# Side-chain swaps in an antibody against a Desulfurella DUF1874 protein

The target is the DUF1874 domain-containing protein from Desulfurella: MVFLQSLISKNFFDIEILLKFATIHIMVYVLNGPILTNFGLFRYRRITILQAKKILKSSTFISAVGHEATAMLLSDLLEAEIKYNRVAIVMQEGDIAVVFHLLTRLEEGQILSISELCSKDYTLGLLKKLE

The starting antibody Fv, numbered sequentially along each chain, is: VH: EVQLVQSGAEVKKPGASVKVSCKASGYTITDDDLYWVRQAPGQGLEWIGEIFFEVSQINFNEKFKSRATLTVDTSTSTAYLELSSLRSEDTAVYYCARDDDEGYWGQGTLVTVSS VL: DIQMTQSPSSLSASVGDRVTITCKASQNIYRDLAWFQQKPGKAPKGLIYSARILYSGVPSRFSGSGSGTDFTLTISSLQPEDFATYYCQQGVYIPITFGQGTKVEIK

Modelled complex:
Amino acid sequence: MVFLQSLISKNFFDIEILLKFATIHIMVYVLNGPILTNFGLFRYRRITILQAKKILKSSTFISAVGHEATAMLLSDLLEAEIKYNRVAIVMQEGDIAVVFHLLTRLEEGQILSISELCSKDYTLGLLKKLE
Amino acid sequence: EVQLVQSGAEVKKPGASVKVSCKASGYTITDDDLYWVRQAPGQGLEWIGEIFFEVSQINFNEKFKSRATLTVDTSTSTAYLELSSLRSEDTAVYYCARDDDEGYWGQGTLVTVSS
Amino acid sequence: DIQMTQSPSSLSASVGDRVTITCKASQNIYRDLAWFQQKPGKAPKGLIYSARILYSGVPSRFSGSGSGTDFTLTISSLQPEDFATYYCQQGVYIPITFGQGTKVEIK
């Protein structure tokens, strides 16, 4: 469902790709940390802030970010409404997740601004369940 | 092993079009985003645009948007850049590149635009 | 558009030298900076992404640092195969932009 709207863009005319996406139901998640909740074959690769923003702007997504300060930070960083939502998710074949992983331990109650994030080690990744 | 093999050099007159191919092997071409960059003689690198497969979008540098077309043929694992209304300043080496952790680029395609 | 300014434009160095190249962005690009190496007549090759993470197969003598607007590529002990032109690239804003390049020449 998510890819059908993207495939209708004026600059993408490959009908074979369009038909594939029209038959696939894909969920998009936002995660804090690369946590796998079920067995399977996954592909995890780096993405840029720009790539993360494009994914979230073109898709309906479910936040699984269980820390309010992180949800606020990510909403600002990725220019998307990423809500605090303490939930467990189970990814199905074809599902993807934008994964934020802050590598620096935060003190209790600490809230980072975008400028403070710039000085911290973090990663943005794309997790895709293949099987 | 991942490879991106591009079509051969082209010589074109102003106002013509050119279509550069980029054949992928060693992976499924839609697994990673593909982008195009050019380099004029003696100059730096200029980003043309990309196919962002995860959300099936094509993004362009606005400079090229009216003249450039990016396509992919999954049956032949080949991506294409078509640039129309060529000018002498479009003379450059055109590269395709895969956006992944390996940093591989195609070998480049020289397009020369001269009268 | 985000301007990426490299310094120096060129330098001469000997095998074994430590080489430092800087890249400045006209706006905050966080850590989304990549470095590429290009030898004459060849396509660019990825060295570093996310400011400091090495691409696969890149020798450990290459390192990157910086965040925000100021970034550095360092080659700790220059080897004969390192004589090339180096480019930085920002990955935050469309159009994706590159620095003008730094040519590292044999002395």

Every structure and outcome here is a computational prediction, and none comes from an assay.

## Heavy-chain Asp31Ala with light-chain Tyr30Leu and Tyr49Asp

The first variant puts alanine in place of heavy-chain Asp31, whose backbone hydrogen-bonds to target Arg43. Leucine replaces light-chain Tyr30, which rests against target Ile49, Leu77 and Ile114, and aspartate replaces light-chain Tyr49, a framework residue lying against target Arg46.

It comes out behind in the prediction, so the starting design remains the template on which swaps are made. The new aspartate forms a salt bridge with Arg46, but the alanine only grazes the target, and the leucine reaches target Cys118 while losing Leu77. Those losses may outweigh the new charge pair.

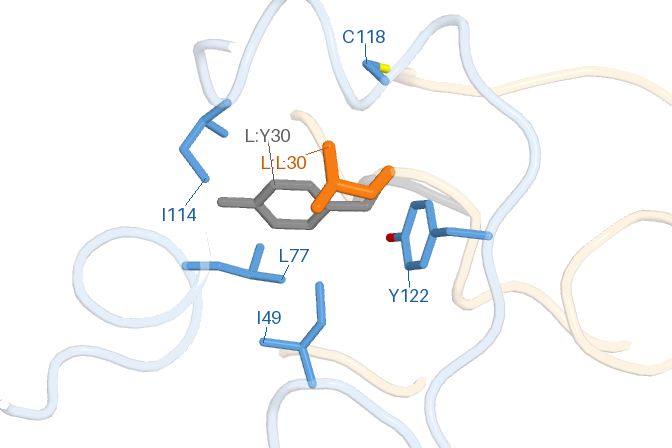
Leucine in place of light-chain Tyr30, with the old side chain gray, the new one orange, and target residues including Ile49, Leu77 and Ile114 blue. Each close-up shows one of several predicted models, with close polar atoms joined by dashes; the discussion ignores those that don't recur across predictions.

## Heavy-chain Phe52Glu with light-chain Asp32Asn

Glutamate goes in place of heavy-chain Phe52, whose ring lies across Gln51, Lys54 and Ile55 of a target helix. Asparagine replaces light-chain Asp32, which contacts target Thr48 and Ile49 and hydrogen-bonds to the Ile49 backbone.

The modelled interaction gets far weaker, and the antibody no longer has a reliable placement on the target. A charge probably substitutes poorly for the nonpolar ring, and asparagine may be a weaker partner for the backbone, but the two effects cannot be separated.

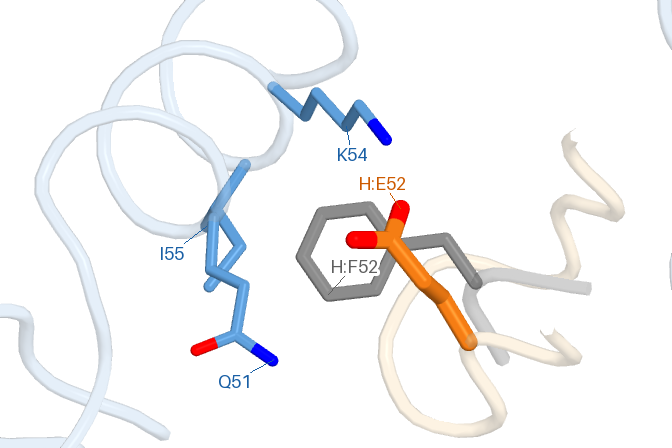
Glutamate in place of heavy-chain Phe52, with target Gln51, Lys54 and Ile55.

## Heavy-chain Ser56Asn

This variant has asparagine in place of heavy-chain Ser56, a CDR-H2 residue that just brushes target Phe21.

Predicted binding is essentially unchanged, and the template stays. The asparagine finds no lasting partner, as might be expected at the rim of the interface.

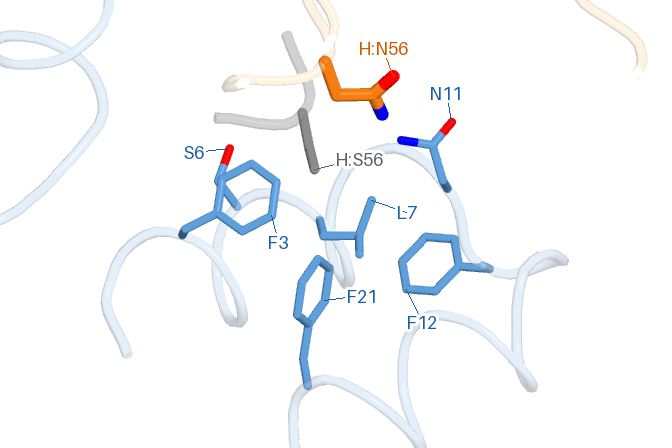
Asparagine in place of heavy-chain Ser56, with target residues including Phe3, Phe12 and Phe21.

## Heavy-chain Asp32Tyr, Asp33Asn and Val55Ile

Tyrosine takes the place of heavy-chain Asp32, which forms salt bridges with target Arg43 and Arg45. Asparagine replaces heavy-chain Asp33, a hydrogen-bond partner of target Gln51, and isoleucine replaces heavy-chain Val55, which touches target Ile55 and Ser58.

The variant outperforms the template in silico by a wide margin, and all three swaps carry forward. The tyrosine lies against Arg45, the asparagine hydrogen-bonds to that same arginine, and heavy-chain Asp31 takes over the salt bridge to Arg43. The longer isoleucine adds target Lys54 to its contacts. Closer packing and less crowding of negative charge in CDR-H1 could both contribute, though no single swap can claim the gain.

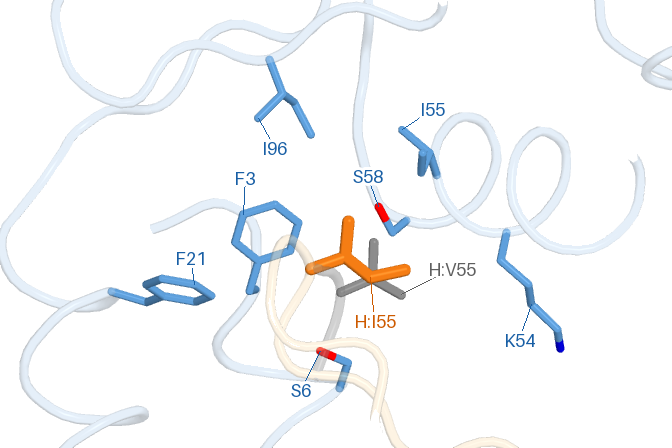
Isoleucine in place of heavy-chain Val55, with target residues including Lys54, Ile55 and Ser58.

## Heavy-chain Asp100Ser

Next comes serine in place of heavy-chain Asp100, which hydrogen-bonds to target Arg46 through its backbone.

This swap is predicted to strengthen binding and joins the template. The backbone bond survives, while a few light-chain contacts drop away, so the contacts do not explain the gain. Removing a charge from the acidic CDR-H3 loop may ease repulsion or the cost of shedding water.

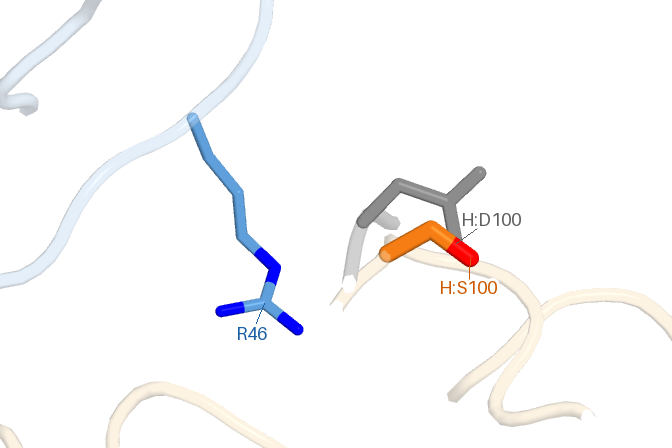
Serine in place of heavy-chain Asp100, with target Arg46.

## Light-chain Ile53Asn and Ile94Glu

Asparagine goes in place of light-chain Ile53, which has no consistent contact with the target. Glutamate replaces light-chain Ile94, which sits against target Leu50.

The pair comes out ahead in the prediction and enters the template. The asparagine stays clear of the target, while the glutamate keeps the Leu50 contact and adds a salt bridge to target Lys54. Light-chain Gly91 and Val92 also regain contacts with target Leu50 and Ile49, respectively. Glutamate's nonpolar stem and charged tip seem well suited to this spot, although it is not tested alone.

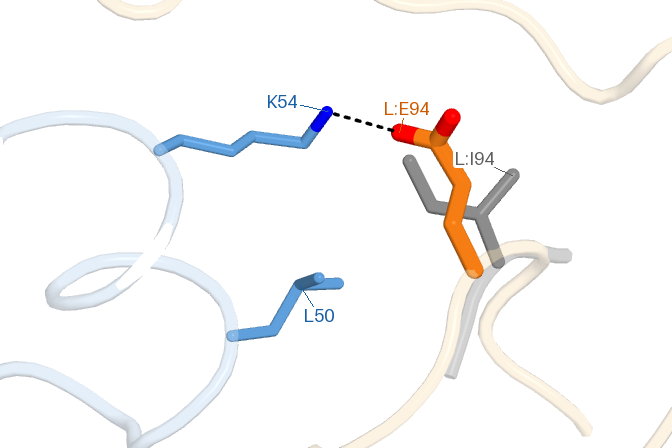
Glutamate in place of light-chain Ile94, with target Leu50 and Lys54.

## Heavy-chain Tyr32Phe with light-chain Tyr30Arg and Arg52Lys

Phenylalanine stands in place of heavy-chain Tyr32, which lies against target Arg45. Arginine replaces light-chain Tyr30, now touching target Ile49, Leu77, Ile114 and Cys118, and lysine replaces light-chain Arg52, the salt-bridge partner of target Asp121.

The variant draws level with the template in silico and is not kept. Each new side chain reproduces its predecessor's contacts. This suggests that the tyrosine hydroxyl at heavy-chain 32 is dispensable, and that arginine's long stem can cover the nonpolar patch facing light-chain 30.

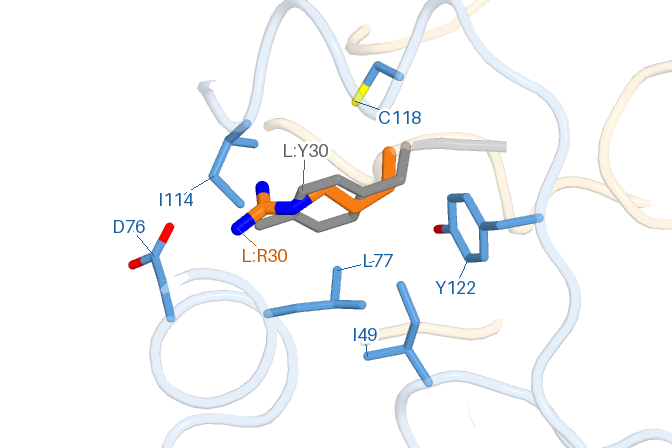
Arginine in place of light-chain Tyr30, with target residues including Ile49, Leu77, Ile114 and Cys118.

## Light-chain Asn28Thr, Arg52His and Tyr93His

Threonine goes in place of light-chain Asn28, which skims target Ile114 and Cys118. Histidines replace light-chain Arg52, paired with target Asp121, and light-chain Tyr93, in faint contact with target Leu50 and Lys53.

The modelled interaction holds about steady, and the template is unchanged. All three new residues make only glancing contact, and the salt bridge from position 52 disappears. That bridge may therefore count for little, unless the other swaps offset its loss.

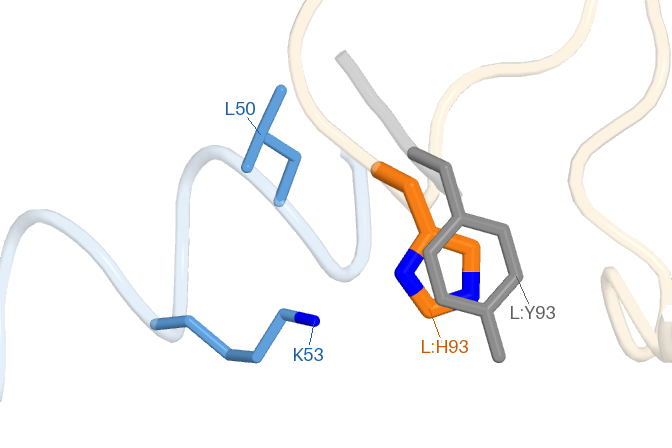
Histidine in place of light-chain Tyr93, with target Leu50 and Lys53.

## Heavy-chain Asp101Asn

Here asparagine is in place of heavy-chain Asp101, which forms a salt bridge with target Arg46.

The prediction shows no clear difference, so the aspartate stays. Asparagine hydrogen-bonds to the same arginine, and a neutral polar partner appears to be enough.

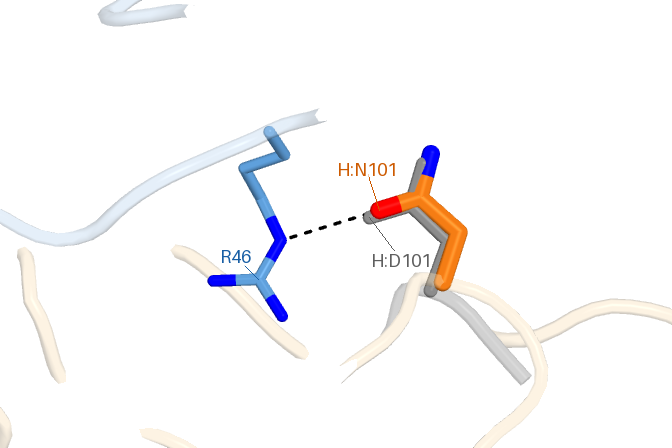
Asparagine in place of heavy-chain Asp101, with target Arg46.

## Heavy-chain Ile55Asn and Asp99Asn with light-chain Tyr49Asn

Asparagine goes in place of three residues. Heavy-chain Ile55 nestles against target Lys54, Ile55 and Ser58, heavy-chain Asp99 hydrogen-bonds to target Gln51, and light-chain Tyr49 lies against target Arg46.

Together the swaps are predicted to weaken binding, and they are dropped. Heavy-chain Asn99 keeps the Gln51 bond and light-chain Asn49 hydrogen-bonds to Arg46. Heavy-chain Asn55, however, hardly reaches the target, and nearby heavy-chain Phe52 loses Lys54. Looser packing on the helix is a plausible cause, though losing the tyrosine ring may also matter.

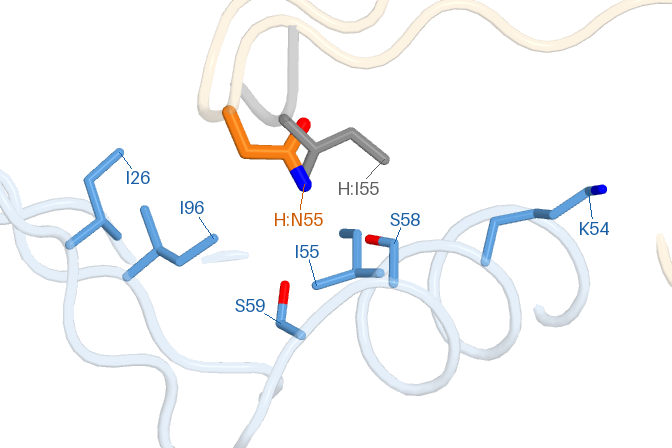
Asparagine in place of heavy-chain Ile55, with target residues including Lys54, Ile55 and Ser58.

## Light-chain Arg52Lys

Lysine in place of light-chain Arg52, the partner of target Asp121, is now tried alone.

It neither gains nor loses appreciably in silico, and the template keeps arginine. The salt bridge persists, so either positive side chain seems to serve.

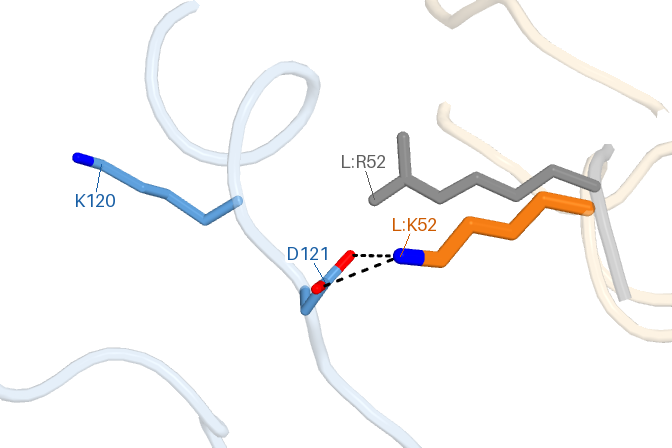
Lysine in place of light-chain Arg52, with target Lys120 and Asp121.

## Heavy-chain Glu102Gln

This variant carries glutamine in place of heavy-chain Glu102, a CDR-H3 residue with no regular target partner.

Modelled binding stays much the same, and the swap is set aside. Glutamine makes no lasting contact either. Removing a negative charge from this loop apparently does not always help.

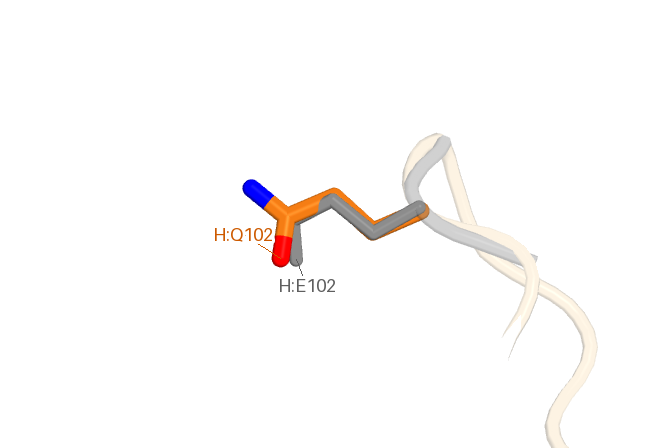
Glutamine in place of heavy-chain Glu102, with the old binder laid onto the new pose and no target residue near enough to draw.

## Heavy-chain Asn33Tyr with light-chain Gly91Ile and Glu94Pro

Tyrosine goes in place of heavy-chain Asn33, which hydrogen-bonds to target Arg45. Isoleucine replaces light-chain Gly91, whose backbone hydrogen-bonds to target Thr48 and to the backbone of target Leu50. Proline replaces light-chain Glu94, which touches Leu50 and pairs with target Lys54.

The variant underperforms badly in silico and is discarded. The antibody shifts on the target, leaving the tyrosine against target Gln51, the isoleucine against Thr48 and the proline against Leu50. The old residues' hydrogen bonds and salt bridge are gone, and heavy-chain Phe52 and Ile55 lose part of their hold on the helix. Added bulk at the glycine or asparagine may push the surfaces apart, and proline could constrain CDR-L3.

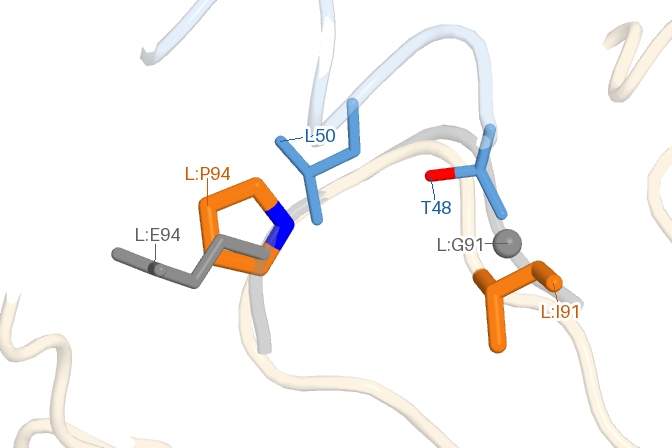
Isoleucine and proline in place of light-chain Gly91 and Glu94, with target Thr48 and Leu50 and the old binder laid onto the new pose.

## Heavy-chain Ser56Asn on the updated template

Asparagine in place of heavy-chain Ser56 returns, this time on a template where the serine has no consistent target contact.

Once again the prediction scarcely moves, and serine stays. The asparagine also finds no partner, consistent with a peripheral position.

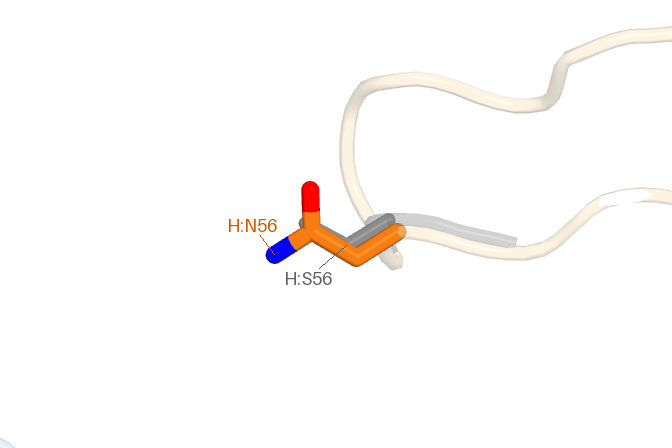
Asparagine in place of heavy-chain Ser56, with no target residue near enough to draw.

## The resulting design

The best design overall carries heavy-chain Tyr32, Asn33, Ile55 and Ser100 with light-chain Asn53 and Glu94. It comes out far ahead of the start in the prediction, with a confidently modelled interface.

Its sequence is: VH: EVQLVQSGAEVKKPGASVKVSCKASGYTITDYNLYWVRQAPGQGLEWIGEIFFEISQINFNEKFKSRATLTVDTSTSTAYLELSSLRSEDTAVYYCARDSDEGYWGQGTLVTVSS VL: DIQMTQSPSSLSASVGDRVTITCKASQNIYRDLAWFQQKPGKAPKGLIYSARNLYSGVPSRFSGSGSGTDFTLTISSLQPEDFATYYCQQGVYEPITFGQGTKVEIK

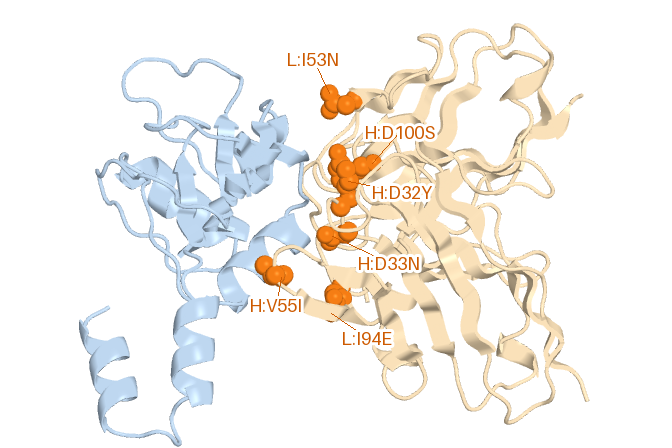
The whole final complex, with the target pale blue, the binder pale orange and side chains that differ from the start as orange spheres.

## What this target wants from a binder

Along the target helix bearing Leu50, Gln51, Lys54 and Ile55, the predictions favor close packing: phenylalanine at heavy-chain 52, isoleucine at heavy-chain 55, and glutamate at light-chain 94 to reach the lysine. Where the helix begins, they favor keeping light-chain Asp32 and Gly91, which hydrogen-bond to the target's backbone. The patch around target Ile49 and Leu77 suits a large side chain, tyrosine or arginine, at light-chain 30.

For target Arg43, Arg45 and Arg46, the models prefer a mixture of acids, rings and neutral polar groups. That means heavy-chain Asp31 and Glu54, an aromatic at heavy-chain 32, asparagine at 33, serine at 100 and aspartate or asparagine at 101, along with light-chain Tyr49. Heavy-chain 56 and 102 and light-chain 52 tolerate the swaps tried.

The predictions argue against polar or charged replacements at heavy-chain 52 and 55, small side chains at light-chain 49, bulk at heavy-chain 33 or light-chain 91, and proline at light-chain 94. Each of these warnings comes from a variant with several swaps, so the share of any one position remains uncertain.